# Recognizing an XRE-family regulator with a helical minibinder

The target is a transcriptional regulator with an XRE-family HTH domain, from Xanthomonadales.

Target sequence: MNQGELRVLASVSARNADDQTLRLCASEEEAIAVSLRLSGCHQTEIAKRMGISGAYLTMLKKGERTLTVKMARRLIEATGWNLVRQYRDLQSALRAAQGRPREMDRISYIASFSEAA

Starting binder: DEERELEKEIRELIARLKKELSELISKSGNPRSVSSLERYKDEKIRSFEEELKTSSGIDLVYILESAQSFIIVVRIVLKKVER

Predicted structure:
């Protein structure tokens, strides 16, 4: 495998936003808006890459539509930034640190405590 | 080849995450948050390992990127709970 093929894989990958950018997002909608801004592309082009209308993308930015897991992947691929996934991971980790894991994680969490070592 | 190299890179990163994150979390000094976050970290790492077993192509890149950013996530959480 040569450098050219590795560069092709890297060209389809997305970048991770840094600590400051991630920490400053106040909402998922802000993470979407920041992703669009960081892409450097017109919003119309991003919507086209995602397979949605520009109006639908505007609704996502405003929080008027739910950003599904599949749509979040499309946004990441279209913009080149992992920020919305990073934001969701941060919210999950914050809930875990406060002792409030997701319901499915709570079930796994309880099972993992069954061993007193 | 290319996928095998990426899989190896992901496994090495996961091993590094296990050691570095456990050390980082244990140093925070907040016992309630440390216990919960340690379990979350273990579950997340296990999730990466399970996804790695069944993933190929672009999904491997997503695993690598998610694992790379997980350190950032934990650092932010620890800063928040230390205050």
């Amino acid at each position: 495998m040569n450098q050219g093929e590795l560069r092709v894989l890297a060209s389809v990958s997305a970048r991770n936003a840094d600590d400051q950018t991630l920490r400053l997002c106040a909402s998922e909608e802000e993470a979407i808006a920041v992703s669009l801004r960081l892409s450097g592309c017109h919003q119309t082009e991003i919507a086209k890459r995602m397979g949605i209308s520009g109006a639908y993308l505007t609704m996502l930015k405003k929080g008027e539509r739910t950003l599904t897991v599949k749509m979040a992947r499309r946004l990441i691929e279209a913009t080149g930034w992992n920020l919305v996934r990073q934001y969701r991971d941060l919210q999950s980790a914050l809930r875990a640190a406060q002792g409030r894991p997701r319901e499915m994680d709570r079930i796994s969490y309880i099972a993992s405590f069954s061993e007193a070592a | 080849d290319e996928e095998r190299e990426l899989e190896k890179e992901i496994r090495e990163l996961i091993a590094r995450l296990k050691k570095e994150l456990s050390e980082l979390i244990s140093k925070s000094g907040n016992p309630r948050s440390v216990s919960s976050l340690e379990r979350y970290k273990d579950e997340k790492i296990r999730s990466f390992e399970e996804e790695l077993k069944t993933s190929s192509g672009i999904d491997l890149v997503y695993i690598l990127e998610s694992a790379q950013s997980f350190i950032i996530v934990v650092r932010i959480v620890l800063k928040k709970v230390e205050r």

All structures here are computed, and each edit's effect is inferred from the predicted interface rather than measured.

## Round 1: E2M, L37A, Y40W

In the starting binder, E2 rests against target L6, L37 grazes target A93, and Y40 lies across target S92, A93 and A96. The modelled interface deteriorates sharply, and the binder cannot be placed reliably. Tryptophan may crowd this patch of small side chains, but the other edits could also be responsible.

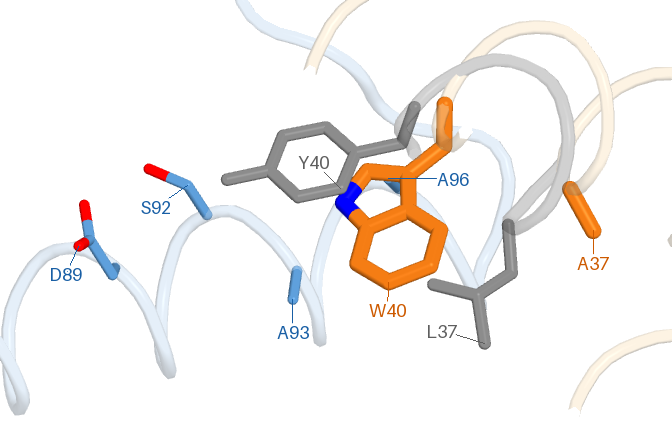
Y40W and L37A, laid onto the starting pose near target D89, S92, A93 and A96, with old side chains gray, new ones orange and target residues blue. Here and below, any dashes link polar atoms that lie close in one sampled model; the text goes by what most predictions agree on, which may be fewer bonds.

## Round 2: E2R, D59N, V77F

Binder E2 touches target L6, D59 in a loop brushes target R73, and V77 on helix 3 sits against target A93 and L94. The edits bring a steep deterioration, leaving no dependable binding mode. Phenylalanine may overfill the valine's space, although the two charge changes confound that reading.

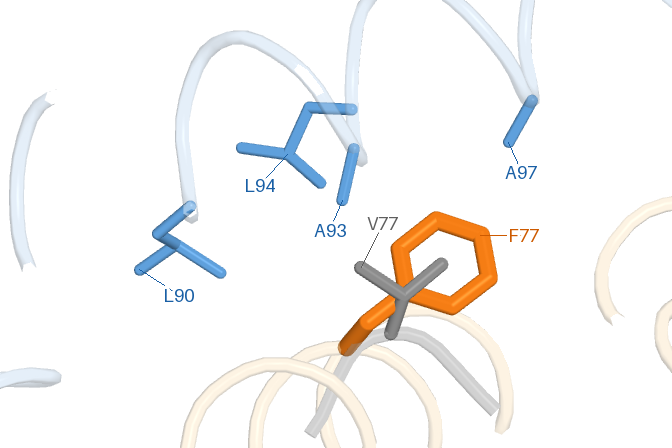
V77F with target L90, A93, L94 and A97.

## Round 3: R39G, S66A

Binder R39 has no lasting target contact, and S66 only skims target R85. The modelled interface is essentially unchanged, so the starting design remains the current lead. A66 lightly touches target N82 and R85. Binder E65 trades its hydrogen bond to N82 for a salt bridge with R85, which also bonds to the backbone of binder Y62. Neither replaced side chain seems essential.

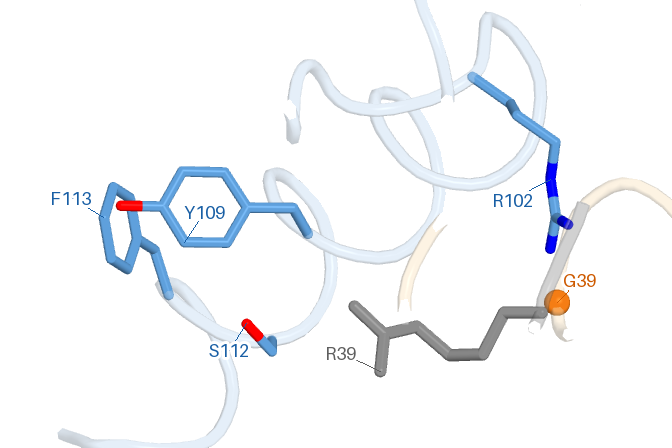
R39G with target R102, Y109, S112 and F113.

## Round 4: E2D, I76V, V77L

Binder E2 meets target L6, I76 nestles among target D19, L22, R23 and L90, and V77 contacts target A93 and L94. Although each edit is conservative, the modelled interface deteriorates greatly.

D2 loses its contact, V76 keeps the same neighbors, and L77 additionally reaches target A97. The binder shifts, bringing helix 2 against target A96 and A97 while breaking the salt bridge from binder K44 to target D89. Reshaping adjacent hydrophobic side chains may disturb how helix 3 seats.

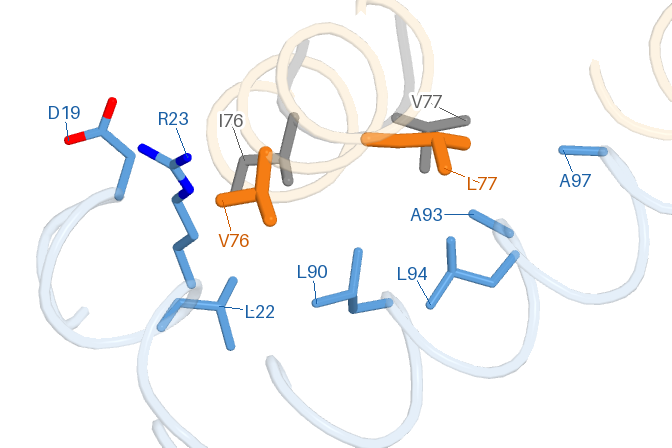
I76V and V77L with target D19, L22, R23, L90, A93, L94 and A97.

## Round 5: D59W, V73M

Binder D59 lies at the edge of target R73, while V73 presses against target D89 and L90. A severe deterioration follows, and the predicted placement becomes uncertain. Both replacements are larger, so crowding at either site is plausible.

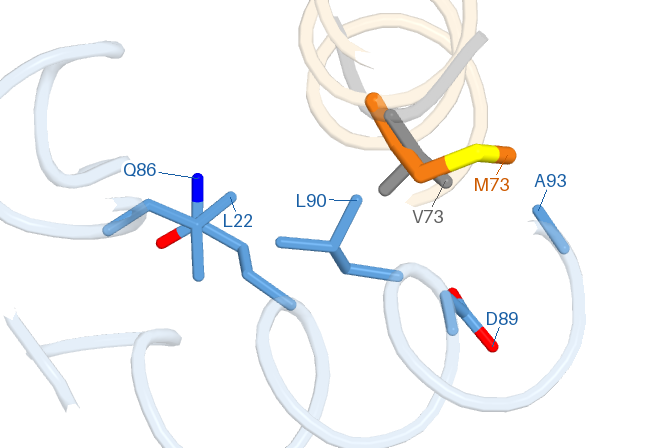
V73M with target L22, Q86, D89, L90 and A93.

## Round 6: R39E, E65G

Binder R39 has no regular partner. E65 lies against target A14 and hydrogen-bonds to its backbone and to target S13 and N82, while its own backbone bonds to target N16. The modelled interface deteriorates.

E39 makes no steady contact, and G65 retains only the backbone bond. Since position 39 tolerated glycine in round 3, the loss of E65's polar network is the likelier cause.

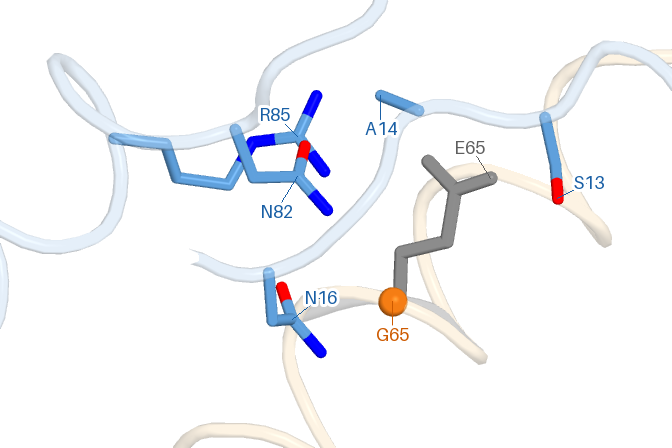
E65G with target S13, A14, N16, N82 and R85.

## Round 7: S36G, I72Q

Binder S36 brushes target A96 and A97, and I72 leans on target D19. The modelled interface improves, and the variant becomes the current lead, carrying both edits forward.

Q72 hydrogen-bonds to target D19, Q86 and the backbone of A17, while G36 just touches A96. An amide can both donate and accept hydrogen bonds, so it probably suits this polar site better than isoleucine. The binder also shifts, bringing its S33 against target A97 and its S66 into a hydrogen bond with target R85, so glycine may contribute too.

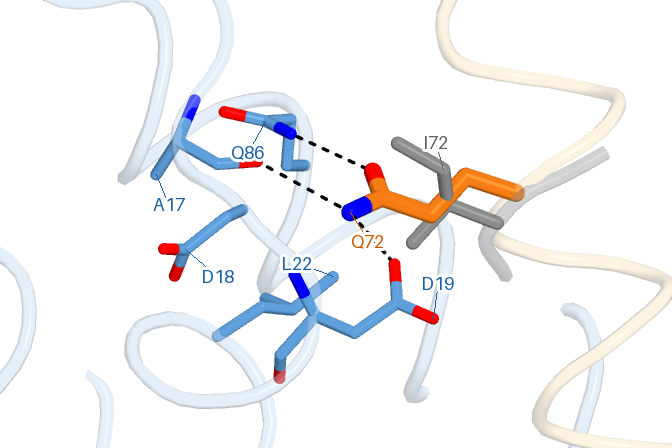
I72Q with target A17, D18, D19, L22 and Q86.

## Round 8: R32M, S69N

Binder R32 grazes target A97, and S69 rests on target Q86. Here the modelled interface deteriorates markedly. M32 has no stable contact, whereas N69 keeps the packing and adds a hydrogen bond to Q86. The contacts do not explain so large a decline, but an added hydrogen bond evidently guarantees no gain.

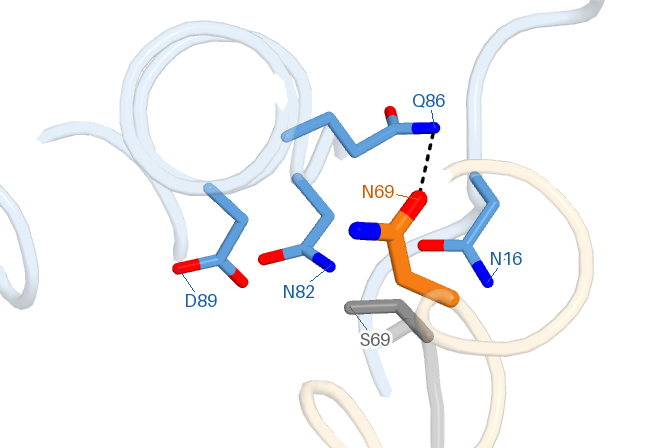
S69N with target N16, N82, Q86 and D89.

## Round 9: Y40F, A67V, E82A

Binder Y40 covers target S92, A93 and A96, while A67 and E82 make no steady contact. The modelled interface deteriorates.

F40 keeps the tyrosine's neighbors, and the other new residues stay clear of the target. Binder E9 gains a salt bridge with target R7, but binder E65 and S69 lose their packing on target A14 and Q86. The cost may be indirect and cannot be assigned to one edit.

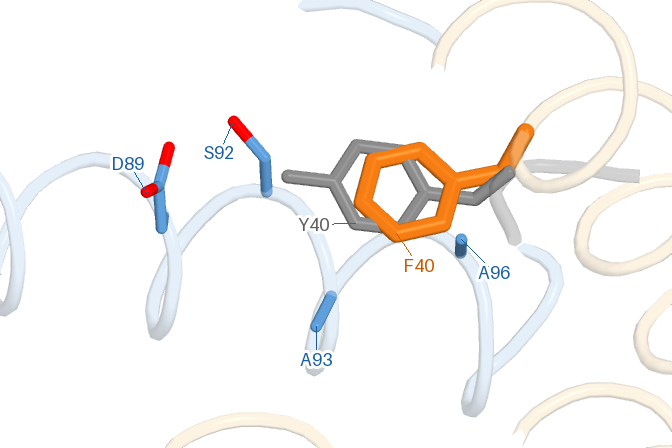
Y40F with target D89, S92, A93 and A96.

## Round 10: E3S, D59H, Q72E

Binder E3 has no steady partner, D59 now forms a salt bridge with target R73, and Q72 bonds to target A17, D19 and Q86. The result is a large deterioration with a shifted pose.

S3 remains out of contact, and H59 hydrogen-bonds to R73 in place of the salt bridge. E72 loses the glutamine's bonds and puts a negative charge beside D19. Glutamate has nearly the same shape but cannot normally donate side-chain hydrogen bonds, so repulsion and lost bonding probably both contribute.

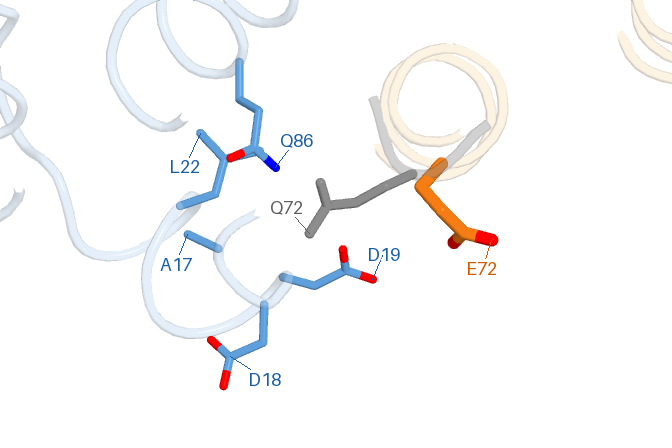
Q72E with target A17, D18, D19, L22 and Q86.

## Round 11: G36K, V73F

Binder G36 lightly contacts target A96, and V73 fits against target D89 and L90. The modelled interface deteriorates drastically, and no trustworthy arrangement emerges. As in round 5, this accompanies a larger side chain at position 73, suggesting limited room, though the long lysine could also obstruct helix 2.

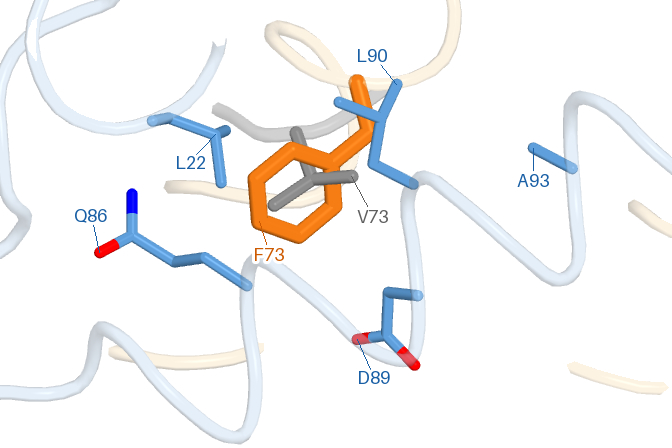
V73F with target L22, Q86, D89, L90 and A93.

## Round 12: D59G, V61L, S69G

Binder D59 pairs with target R73, V61 touches target L9 and S13, and S69 meets target Q86. Together the edits make the modelled interface deteriorate steeply.

L61 keeps the valine's partners, but G59 loses the salt bridge and G69 merely skims target N16. The glycines remove contacts and add backbone flexibility, which may be especially costly within helix 3.

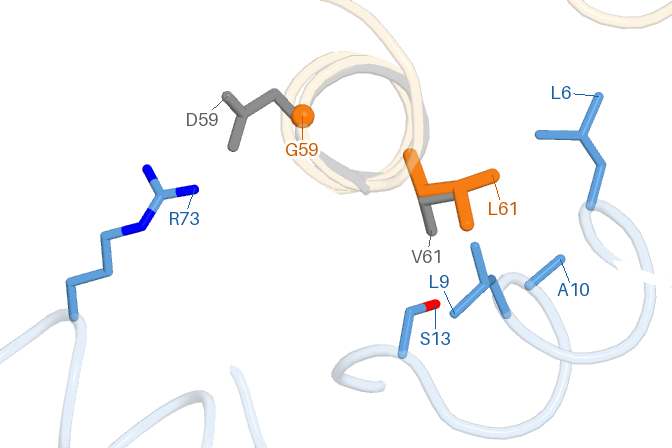
V61L and D59G with target L6, L9, A10, S13 and R73.

## Round 13: S69I, F70M, K80I

On binder helix 3, S69 touches target Q86, F70 has no lasting contact, and K80 lies against target L94. The modelled interface improves, and all three edits pass into the current lead.

I69 spreads across target N16, N82, R85, Q86 and D89. Although polar, these residues have carbon-rich stems, which isoleucine may cover better than serine, asparagine or glycine. I80 offers L94 a fully hydrophobic partner, and M70 makes no steady contact. The pose shifts, adding a salt bridge from binder R75 to target D19 and losing the bond from binder Y62 to target E77. The edits' separate contributions are unknown.

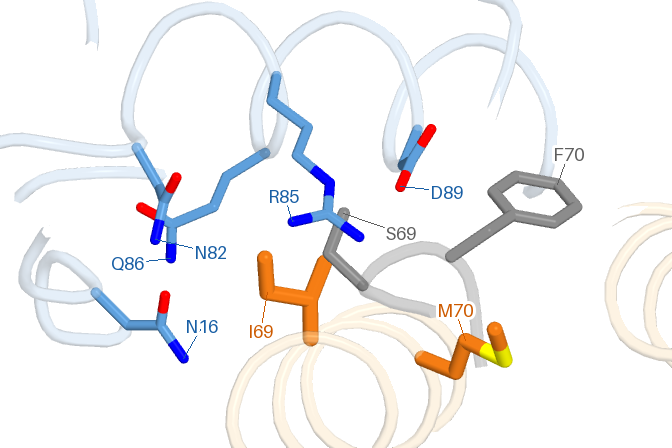
S69I and F70M with target N16, N82, R85, Q86 and D89.

## Round 14: R32K, S33G

Binder R32 brushes target A97 and Q98, and S33 hydrogen-bonds to the backbone of A97. The modelled interface deteriorates as the pose moves. K32 loses contact, and G33, lacking a hydroxyl, only grazes A97. Either edit might loosen this end of helix 2.

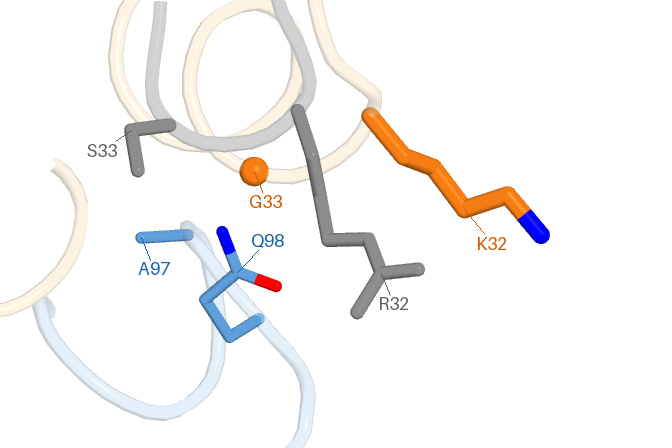
R32K and S33G with target A97 and Q98.

## Round 15: S33G, L37M, Y40F

Binder S33 bonds to the target A97 backbone, L37 rests on target A93 and A97, and Y40 on target S92 and A93. The modelled interface holds about level, and the current lead stays.

G33 again loses the hydrogen bond, while M37 moves from A93 to target A96, which F40 also reaches. In the shifted pose, binder M70 meets target D89, but the salt bridges of binder K44 and R75 disappear. New packing may offset the polar losses. The S33 bond is dispensable here, which hints that R32K mattered in round 14.

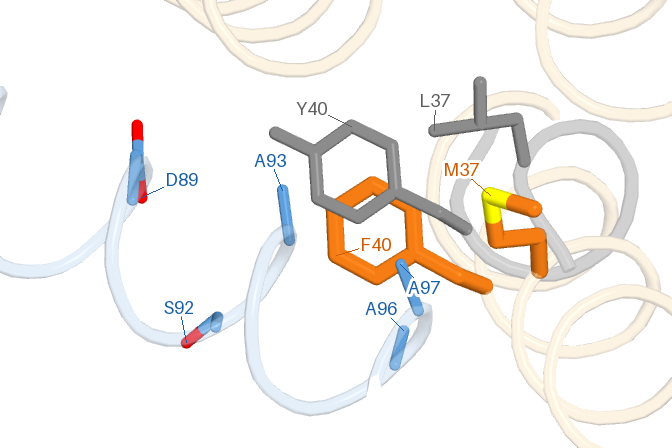
Y40F and L37M with target D89, S92, A93, A96 and A97.

## Round 16: Y40M, E51D, I76W

Binder Y40 contacts target S92 and A93, E51 has no steady partner, and I76 sits among target D19, L22, R23 and L90. The modelled interface deteriorates substantially.

M40 touches target A93 and A96, and D51 makes no lasting contact. W76 keeps only R23 and L90, and binder R75 loses its salt bridge to D19. The broad ring probably fits poorly where isoleucine sat, although losing the aromatic ring at position 40 may also matter.

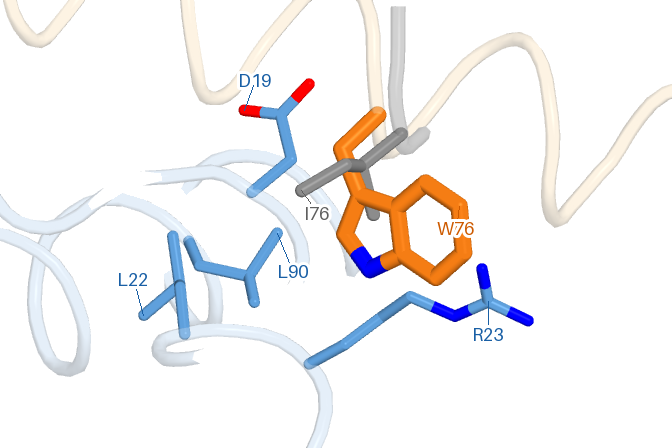
I76W with target D19, L22, R23 and L90.

## What this target wants

The best design comes from round 13 and carries S36G, S69I, F70M, I72Q and K80I. Its interface is confidently predicted and greatly improved over the start.

Final binder: DEERELEKEIRELIARLKKELSELISKSGNPRSVSGLERYKDEKIRSFEEELKTSSGIDLVYILESAQIMIQVVRIVLKIVER

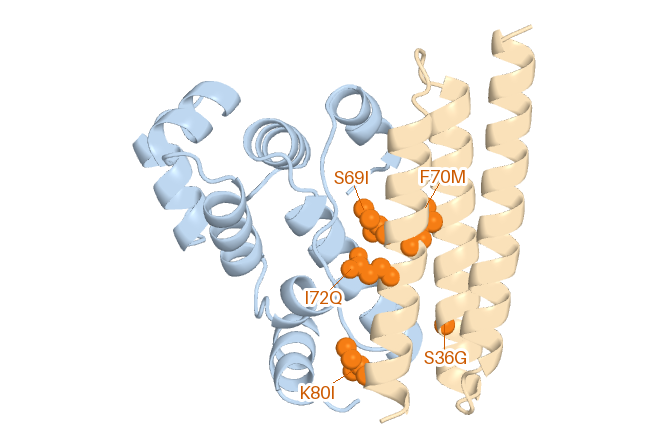
The final complex, with the target pale blue, the binder pale orange and side chains that differ from the start as orange spheres.

The predictions favor a binder whose helix 3 presents a ridge of modestly sized aliphatic side chains. I69 covers the target from N82 to D89, V73 meets target D89 and L90, I76 fits by target L22 and L90, and V77 and I80 meet target L94.

Beside this ridge, the favored chemistry is polar. Binder Q72 bonds to target A17, D19 and Q86, while binder K44 and R75 pair with target D89 and D19. Binder Y62 and S66 engage target R85. On helix 2, the predictions favor a small residue at 36, an aliphatic one at 37 and tyrosine or perhaps phenylalanine at 40, facing the target's alanine-rich surface.

They disfavor negative charge at binder position 72, larger side chains at 73, 76 and 77, and glycine at 65 or 69. Every variant replacing binder E2, R32 or D59 also fares worse. Because edits always come in groups, these preferences remain inferences about predicted binding.